# Designing an antibody Fv against a Pseudomonas phage tail protein

The target is a phage tail protein from Pseudomonas, and the sequence shown may be one domain of it.

Target sequence: MANQARGQRDYLLSVAAIRIAPLQDAADLDEATTAEVALLKKWKQYRVAVNRVPDQPDYPLSITWPVEPS

Starting antibody Fv, heavy chain (HC) then light chain (LC), each numbered sequentially: VH: QVQLQESGPGLVKPSETLSLTCTVSGGSISSGNVLWGWIRQPPGKGLEWIGSIFYTGFQLYNPSLKSRVTISVDTSKNQFSLKMNSMTAADTAVYYCAREQLISSSSSGGPGELPFAYWGQGTLVTVSS VL: QSALTQPPSVSGAPGQRVAISCTGSSAYFKHPYGLHWYQQLPRTAPKLLIYGASHRPSGVPDRFSGSQSGTSASLVITGLQPEDEADYFCQSRGSNPLYWVFGTGTKVTVL

A model of the two together, with the target as the first chain:
């Protein structure tokens, strides 16, 4: 249970990093559209929530996984 | 170039456990942008996803097979493996290992798409007494 | 159970256009994940043909195109060639977005 949960968290963090990188580049270059800025914020919020999964009260027995941005 | 090769027995007796290994070459199994999957195909029939594994040990399974399947990874050998218990004649199939690619969504920012971009040659497993 | 249905077979003469549908519950098409297509030549492993509904990997001819709408996806082959005779499978995520489903498969015959 704990090993599976840790592996899932690491996977979701890897996904978030891949999604954030190009949006962050666009923002750093002052080329991000309004939609890209909004989506970057959503993905960063998601990544923060995924990182904090081990802090949930019943971790690892009951886990609420954050929902990926759409 | 990443290559995948299945290995294991071609014949399994009913009720016994199938054990297959996929050896990855030309690239590292410890990649943060891929999943490693098992897919099977009964002769003359369609494709069925069995399950996938991330190199950290995170496992995903087809719900219809989950009760009898275990997928594992050995990063030191650059390999991942399939074990399937309680084999029956209905499990006779070609078994493929494959790499699922996490695709960047830079243009739209949507969730990743994980197509099976690289496939092994497949290995026929026959379940027969 | 597979929830992605494809016609069992389609056929066409060389140079013609064929289309393969992939249909199912709206759940397989409303989530933000793309739908993929694979070509399987006789006695070979499947090969990725289209990803994310409409994107071609390097090396896939432009006579292959894909599209997706709310409850269906389509693979179109224009200028049909003898080497296109193969089985074609769509693939999407299930209603649980963490697992995968393949379509029932379509055999393309070149007349």
């Amino acid at each position: 249970m704990a090993n599976q949960a840790r592996g899932q968290r690491d996977y979701l963090l890897s996904v978030a990093a891949i999604r954030i990188a190009p949006l962050q580049d666009a923002a750093d270059l002052d080329e991000a559209t309004t939609a890209e800025v909004a989506l970057l914020k959503k993905w960063k919020q998601y990544r923060v929530a995924v990182n904090r999964v081990p802090d949930q009260p019943d971790y690892p027995l009951s886990i609420t996984w954050p929902v990926e941005p759409s | 170039q990443v290559q995948l090769q299945e290995s294991g027995p071609g014949l399994v007796k009913p009720s016994e456990t199938l054990s297959l290994t996929c050896t990855v070459s030309g690239g590292s199994i410890s990649s943060g942008n891929v999943l490693w999957g098992w897919i099977r195909q009964p002769p003359g029939k369609g494709l069925e996803w069995i399950g996938s594994i991330f190199y950290t040990g995170f496992q995903l399974y087809n719900p219809s097979l989950k009760s009898r399947v275990t997928i594992s990874v050995d990063t030191s050998k650059n390999q991942f493996s399939l074990k399937m218990n309680s084999m029956t004649a209905a499990d006779t199939a070609v078994y493929y290992c494959a790499r699922e690619q996490l695709i960047s969504s830079s243009s739209s920012g949507g969730p990743g798409e994980l197509p099976f971009a690289y496939w092994g040659q497949g290995t026929l497993v026959t379940v027969s007494s | 159970q597979s929830a992605l249905t494809q016609p069992p077979s389609v056929s066409g003469a060389p140079g013609q256009r064929v289309a393969i549908s992939c249909t199912g519950s709206s759940a397989y098409f409303k989530h933000p994940y793309g739908l993929h297509w694979y070509q399987q030549l006789p006695r070979t492993a499947p090969k990725l043909l289209i990803y994310g509904a409409s994107h071609r990997p390097s090396g896939v001819p432009d006579r292959f195109s894909g599209s997706q709408s709310g409850t269906s996806a389509s693979l179109v082959i224009t200028g049909l060639q003898p080497e296109d005779e193969a089985d074609y499978f769509c693939q999407s995520r299930g209603s649980n977005p963490l697992y995968w489903v393949f379509g029932t498969g379509t055999k393309v015959t070149v007349l």

Everything below, structures and outcomes alike, is computed from predicted complexes and their modelled interfaces, not measured.

## 1. HC Phe54 to Lys, HC Thr56 to Ser

The first variant makes two swaps in CDR-H2 of the starting design, which serves as the current lead. Phe54 packs against target Tyr11, and the Thr56 side chain hydrogen-bonds to the backbone of target Gly7.

It underperforms the current lead in silico, so neither swap is kept. The model no longer places either new residue reliably on the target. Ser retains a hydroxyl, so the likelier problem is Lys, which puts a charge where an aromatic ring met Tyr11. The pair is not tested separately.

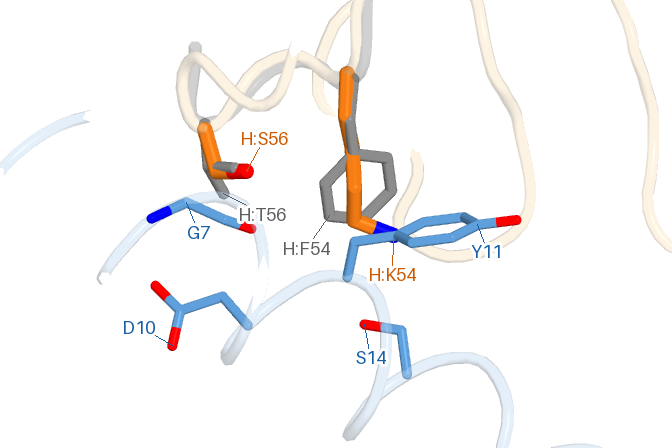
HC Phe54 to Lys and Thr56 to Ser near target Gly7, Asp10, Tyr11 and Ser14, with old side chains gray, new ones orange and target residues blue, the variant laid onto the earlier pose. In every panel, a dashed line is a polar contact in that particular model; the discussion ignores those that don't recur across predictions.

## 2. HC Phe58 to Arg

This variant changes one CDR-H2 residue. In the current lead, Phe58 lies against target Gln4, Gly7, Gln8 and Tyr11, a broad contact for a single side chain.

In silico, the variant underperforms, and Phe58 stays. The predicted complex gives no dependable position for Arg58. A charged, flexible side chain is probably a poor stand-in for a flat aromatic ring on this surface.

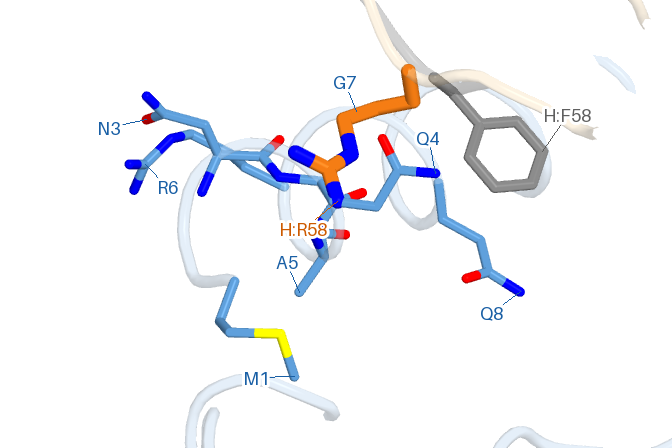
HC Phe58 to Arg near target Gln4, Gly7 and Gln8, with the variant laid onto the earlier design's pose.

## 3. HC Thr56 to Met, HC Phe58 to Ile, HC Ile103 to Leu, LC Tyr33 to Lys

Four swaps come together here. Thr56 bonds through its side chain to the Gly7 backbone, and Phe58 covers target Gln4, Gly7, Gln8 and Tyr11. In CDR-H3, Ile103 makes a backbone hydrogen bond to target Arg19. In CDR-L1, Tyr33 hydrogen-bonds to target Glu68.

The current lead outperforms this variant in silico and is left unchanged. None of the four new residues has a trustworthy placement. Met cannot replace the hydrogen bond from Thr, which may be part of the trouble, but the swaps cannot be told apart.

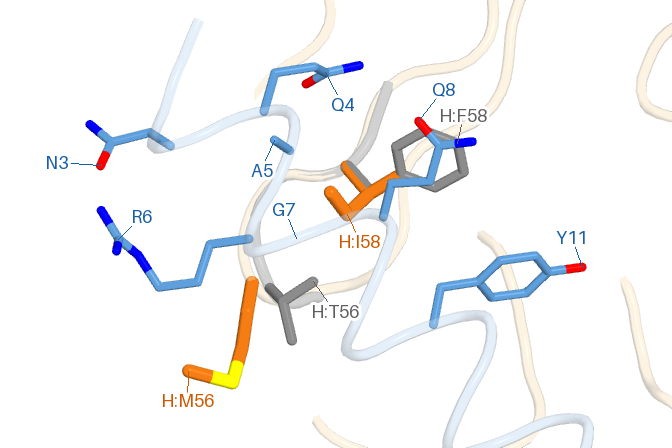
HC Phe58 to Ile and Thr56 to Met near target Gln4, Gly7, Gln8 and Tyr11, with the variant laid onto the earlier design's pose.

## 4. HC Leu102 to Lys, HC Pro111 to Phe

Both swaps are in CDR-H3. Leu102 packs on target Val15 and Ile18, while Pro111 has no lasting contact with the target.

The variant underperforms in silico, and both original residues remain. The binding pose becomes uncertain at both positions. Lys102 likely hurts by setting a charge against two greasy target residues, though a contribution from Phe111 cannot be excluded.

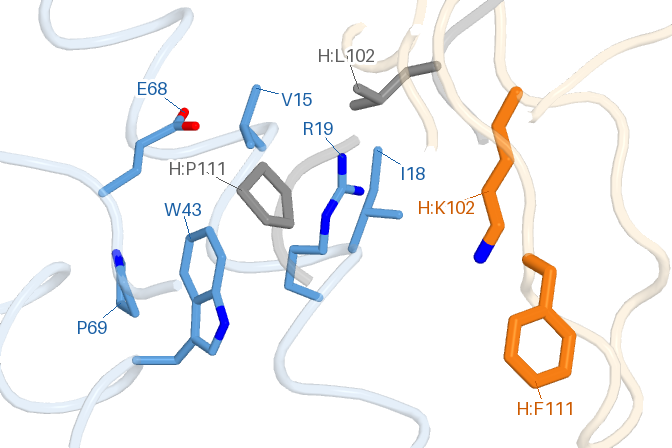
HC Leu102 to Lys and Pro111 to Phe near target Val15, Ile18, Arg19 and Trp43, with the variant laid onto the earlier design's pose.

## 5. HC Phe58 to Tyr, HC Gly109 to Ala

Phe58 is changed again, this time to another aromatic residue. It touches target Gln4, Gly7, Gln8 and Tyr11. Gly109, in CDR-H3, has no steady target contact.

This variant performs about on par with the current lead in silico, so it is not carried forward. Tyr58 still packs on Gly7, Gln8 and Tyr11 but loses Gln4, and Ala109 touches nothing steadily. The retained aromatic ring probably explains why so little changes.

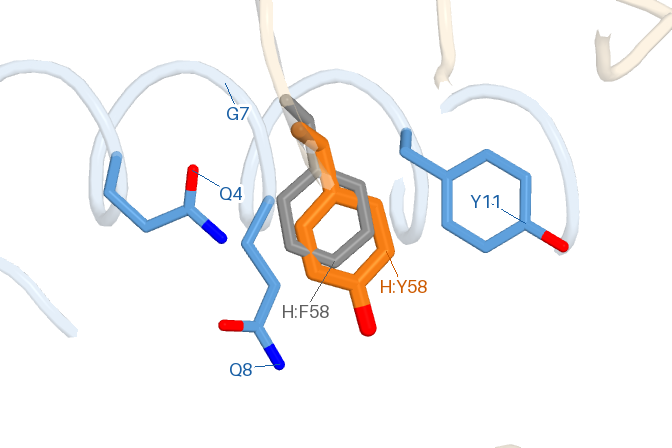
HC Phe58 to Tyr near target Gln4, Gly7, Gln8 and Tyr11.

## 6. HC Thr56 to Asn

Here a single CDR-H2 residue changes. The Thr56 side chain hydrogen-bonds to the backbone of target Gly7.

The variant outperforms the current lead in silico and replaces it, with Asn56 carried forward. Asn56 keeps the hydrogen bond to the Gly7 backbone and also packs against Gly7. As the only swap, it earns the credit: a somewhat larger polar side chain seems to suit this spot.

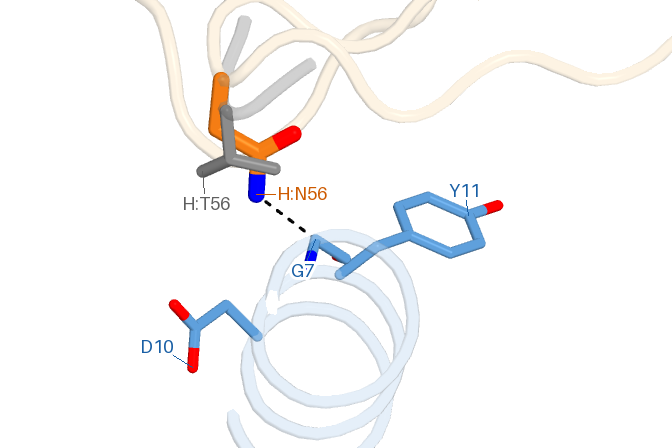
HC Thr56 to Asn near target Gly7, Asp10 and Tyr11.

## 7. LC Pro32 to Leu

This swap is in CDR-L1, where Pro32 only grazes target Pro69 and Ser70.

In silico, the two designs are roughly level, and Pro32 stays. Leu32 packs on target Trp43, Pro69 and Ser70, a clear gain in contact. Why that brings no predicted advantage is not evident from the contacts.

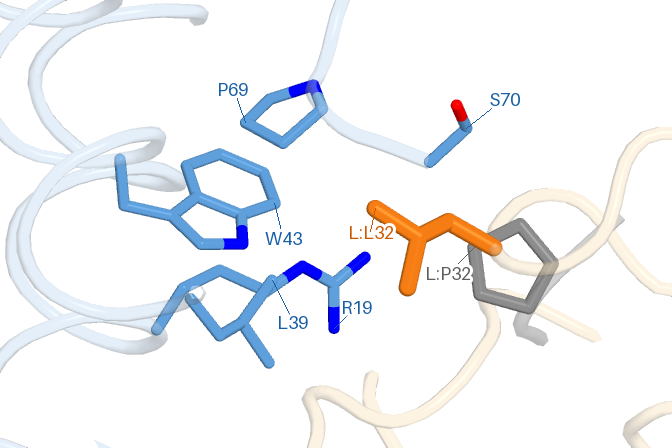
LC Pro32 to Leu near target Trp43, Pro69 and Ser70.

## 8. HC Gly32 to Ile

Gly32 is in CDR-H1 and has only marginal contact with target Ser14 and Ile18.

The variant matches the current lead in silico, give or take, and the swap is not adopted. Ile32 still just grazes Ser14, while HC Ser104 now packs on target Pro22. The added bulk apparently finds little to grip.

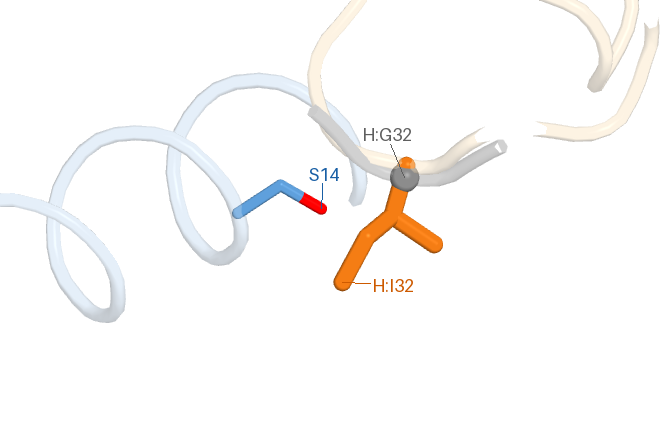
HC Gly32 to Ile near target Ser14.

## 9. HC Phe58 to Tyr, HC Gly112 to His

Phe58 to Tyr returns with a different partner, on a lead that now has Asn56. Phe58 packs on target Gln4, Gly7, Gln8 and Tyr11, and Gly112 in CDR-H3 lightly touches target Arg19.

Neither design clearly outperforms the other in silico, so the current lead stands. Tyr58 again keeps Gly7, Gln8 and Tyr11 without Gln4. His112 packs on Arg19 and hydrogen-bonds to it through both backbone and side chain. The contacts do not show why these additions fail to help.

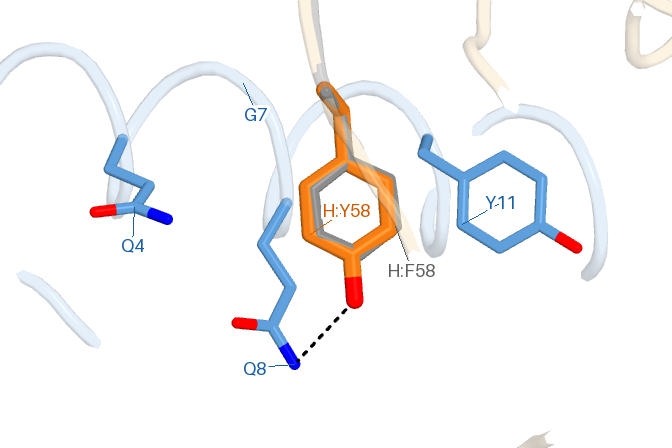
HC Phe58 to Tyr near target Gln4, Gly7, Gln8 and Tyr11.

## 10. HC Phe54 to Tyr, HC Gln59 to Thr, HC Gly112 to Ala, LC Pro32 to Ser

Phe54 packs on target Tyr11, and Gln59 makes a backbone hydrogen bond to target Gln4. Gly112 brushes Arg19, and LC Pro32 grazes Pro69 and Ser70.

This variant outperforms in silico and becomes the current lead, with all four swaps carried forward. Tyr54 still packs on Tyr11, and Thr59 keeps the backbone bond to Gln4, now joined by one from HC Gly57. LC Ser32 packs on Ser70, while Ala112 makes only slight contacts. The extra bond to Gln4 may help, but no single swap can claim the gain.

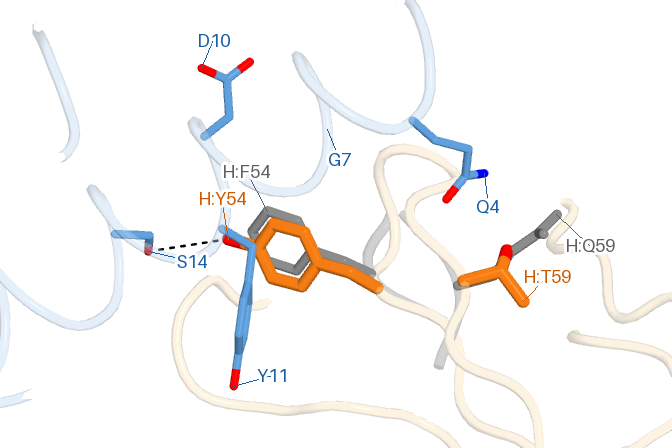
HC Phe54 to Tyr and Gln59 to Thr near target Gln4, Gly7, Tyr11 and Ser14.

## 11. HC Phe58 to Val, HC Thr59 to Asp, HC Gly109 to Gln, LC Asn96 to Arg

In the current lead, Phe58 packs on target Gly7, Gln8 and Tyr11, and Thr59 makes a backbone hydrogen bond to Gln4. Gly109 lightly touches Arg19 and Leu39, and LC Asn96, in CDR-L3, has no steady contact.

The variant underperforms by a wide margin in silico, and all four swaps are dropped. No reliable interface remains at these positions. Val58 is smaller than Phe and has no aromatic ring, a plausible part of the loss, but the other swaps may share it.

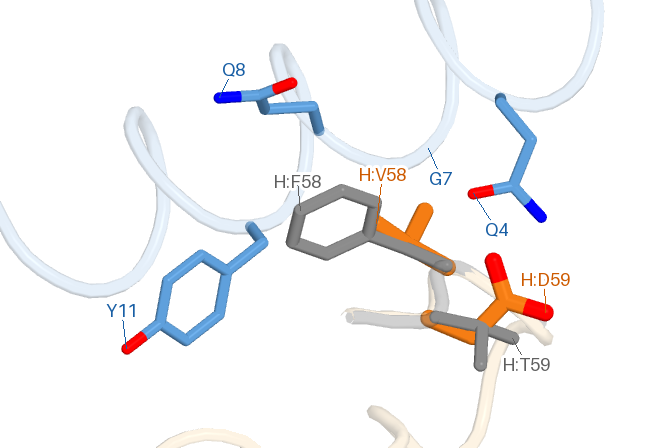
HC Phe58 to Val and Thr59 to Asp near target Gln4, Gly7, Gln8 and Tyr11, with the variant laid onto the earlier design's pose.

## 12. HC Asn33 to Gly, HC Phe58 to Trp

Asn33, in CDR-H1, packs on target Ile18. Phe58 packs on Gly7, Gln8 and Tyr11.

In silico, this variant outperforms the current lead and takes its place, so Gly33 and Trp58 are carried forward. Trp58 covers Gln4 as well as Gly7, Gln8 and Tyr11. Gly33 makes a backbone hydrogen bond to target Ser14, replacing one from Gly32, and HC Leu102 gains packing on Val15. The larger aromatic surface of Trp probably helps, though Gly33 may contribute too.

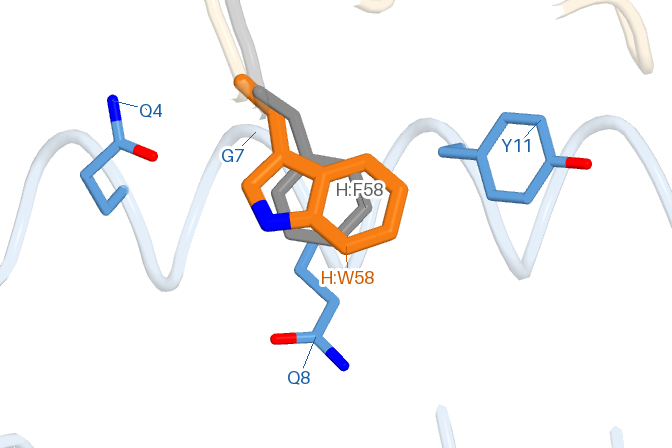
HC Phe58 to Trp near target Gln4, Gly7, Gln8 and Tyr11.

## 13. HC Ser106 to Tyr, HC Leu114 to Glu

Both swaps are in CDR-H3. Ser106 has no steady target contact in the current lead, and Leu114 touches target Tyr11 only faintly.

The result is near parity in silico, and neither swap is kept. Tyr106 and Glu114 make no steady contact. Elsewhere, LC Tyr33 packs on Arg19, while HC Ser104 and the Gly110 backbone lose their hydrogen bonds to it. These shifts may roughly offset one another.

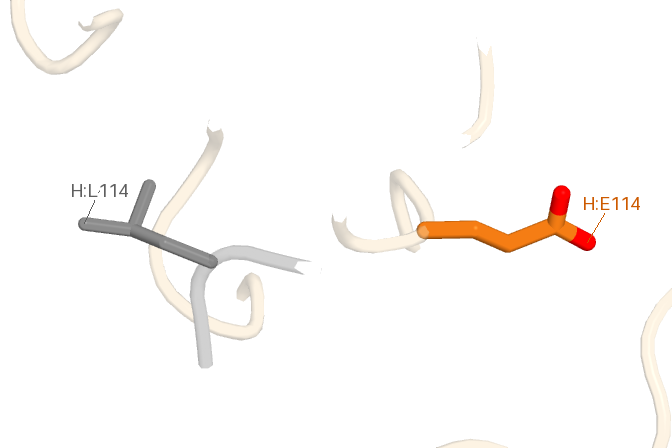
HC Leu114 to Glu, with the old binder laid onto the new pose and no target residue close enough to be drawn.

## 14. HC Tyr54 to Leu, HC Asn56 to Pro, HC Trp58 to Tyr, HC Pro111 to Tyr

Tyr54 packs on target Tyr11 and hydrogen-bonds to Ser14. Asn56 packs on Gly7 and bonds to its backbone, Trp58 spans Gln4, Gly7, Gln8 and Tyr11, and Pro111 packs on Glu68 and Ser70.

This variant underperforms heavily in silico, leaving the current lead in place. The predicted pose is unreliable at all four positions. Pro56 cannot supply the side-chain hydrogen bond that Asn makes, one likely loss among several that cannot be separated.

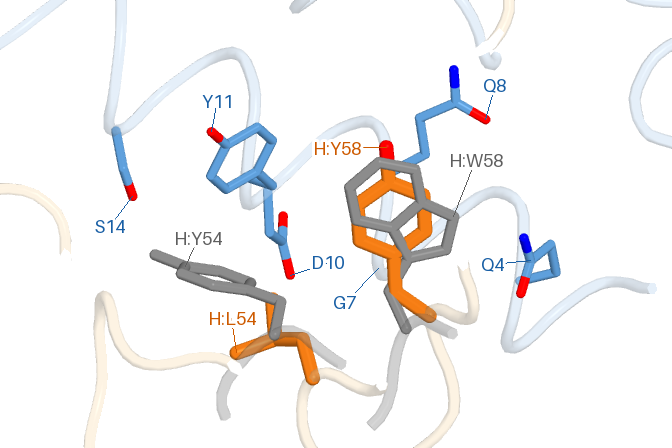
HC Trp58 to Tyr and Tyr54 to Leu near target Gln4, Gly7, Gln8, Tyr11 and Ser14.

## 15. HC Leu35 to Tyr, HC Gly57 to His, HC Thr59 to Ser, HC Gly110 to Ser

Leu35, in CDR-H1, packs on target Tyr11. Gly57 makes a backbone hydrogen bond to Gln4, and Thr59 bonds to Gln4 through both backbone and side chain. Gly110 makes a backbone hydrogen bond to Arg19.

The current lead outperforms this variant by far in silico, and no swap is retained. None of the new residues settles into a credible position. Added bulk at 35, 57 and 110 may disturb a close fit, but the combination hides which swap matters.

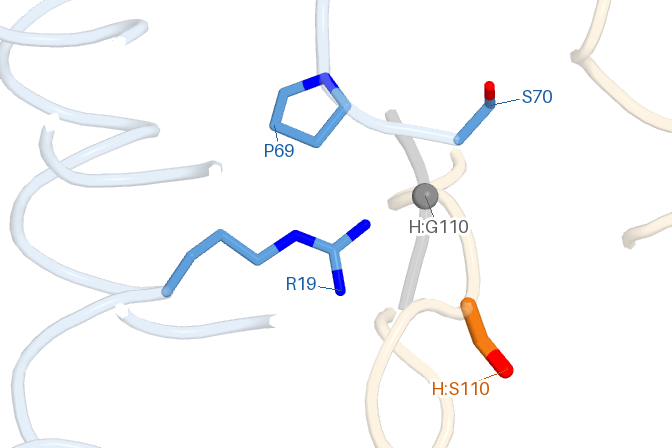
HC Gly110 to Ser near target Arg19, Pro69 and Ser70, with the variant laid onto the earlier design's pose.

## 16. HC Gly33 to Leu, HC Ser105 to Leu, HC Gly110 to Leu, LC Tyr33 to Arg

Gly33 makes a backbone hydrogen bond to target Ser14, and Gly110 makes one to Arg19. Ser105 has no steady contact, and LC Tyr33 barely reaches Glu68.

The variant underperforms in silico, so all four original residues stay. Leu33 packs on Tyr11, Ser14, Val15 and Ile18, LC Arg33 forms a salt bridge with Glu68, and HC Pro111 packs on Arg19. Against that, both backbone bonds disappear, as do the Tyr54 bond to Ser14 and Leu102 packing on Ile18. The lost polar contacts may outweigh the gains.

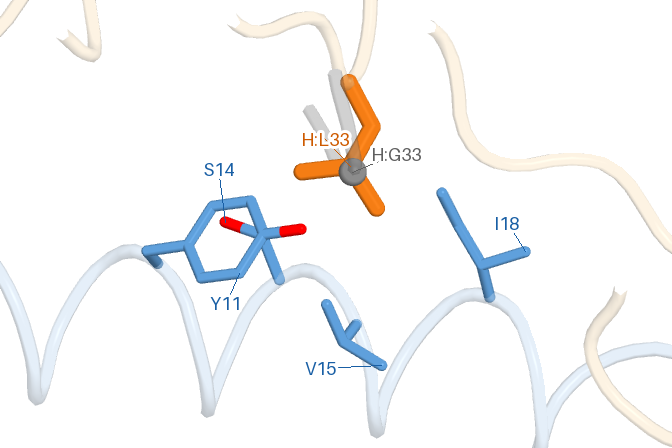
HC Gly33 to Leu near target Tyr11, Ser14, Val15 and Ile18.

## The final design

The lead from variant 12 is the overall best, and it outperforms the starting design by a large margin in silico. It carries HC Gly33, Tyr54, Asn56, Trp58, Thr59 and Ala112, plus LC Ser32.

Final antibody Fv, HC then LC: VH: QVQLQESGPGLVKPSETLSLTCTVSGGSISSGGVLWGWIRQPPGKGLEWIGSIYYNGWTLYNPSLKSRVTISVDTSKNQFSLKMNSMTAADTAVYYCAREQLISSSSSGGPAELPFAYWGQGTLVTVSS VL: QSALTQPPSVSGAPGQRVAISCTGSSAYFKHSYGLHWYQQLPRTAPKLLIYGASHRPSGVPDRFSGSQSGTSASLVITGLQPEDEADYFCQSRGSNPLYWVFGTGTKVTVL

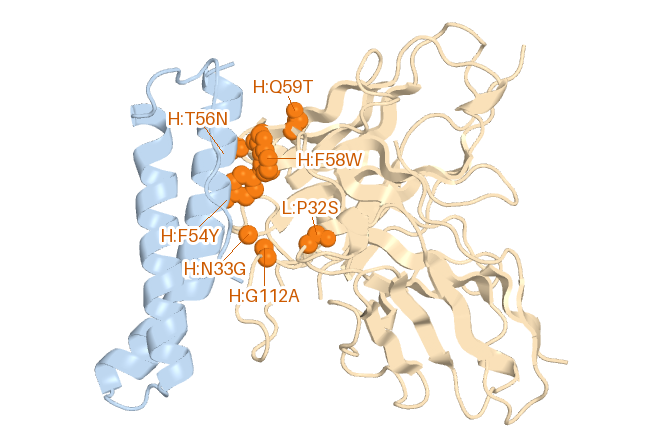
The whole final complex, with the target pale blue, the binder pale orange and the side chains that differ from the start shown as orange spheres.

## What this target wants from a binder

The predictions favor a heavy-chain interface centered on CDR-H2. Position 58 wants an aromatic side chain: Phe and Tyr perform alike, and Trp appears in the best design. Arg58 fails alone, and Ile and Val appear only in losing combinations. Position 54 also seems to favor an aromatic residue facing target Tyr11, with Tyr able to reach Ser14 as well.

Position 56 wants a polar side chain that can bond to the Gly7 backbone, and Asn is the clearest single improvement. Positions 57 and 59 hold target Gln4, largely through their backbones. Gly57 and Thr59 serve well, while their replacements are tested only in mixed variants.

In CDR-H1 and CDR-H3, Leu35 and Leu102 supply greasy contact with Tyr11 and with Val15 and Ile18. Gly33 and Gly110 offer backbone bonds to Ser14 and Arg19, and the variants that add side chains there lose, though never as single swaps.

The things to avoid are charges at HC 54, 58 and 102, and Pro at 56, with the doubt that all but Arg58 come with other swaps. The light chain has a smaller role, and even a salt bridge to Glu68 does not rescue its variant. Extra contacts alone are a weak guide: LC Leu32 and HC His112 both add them without a predicted gain.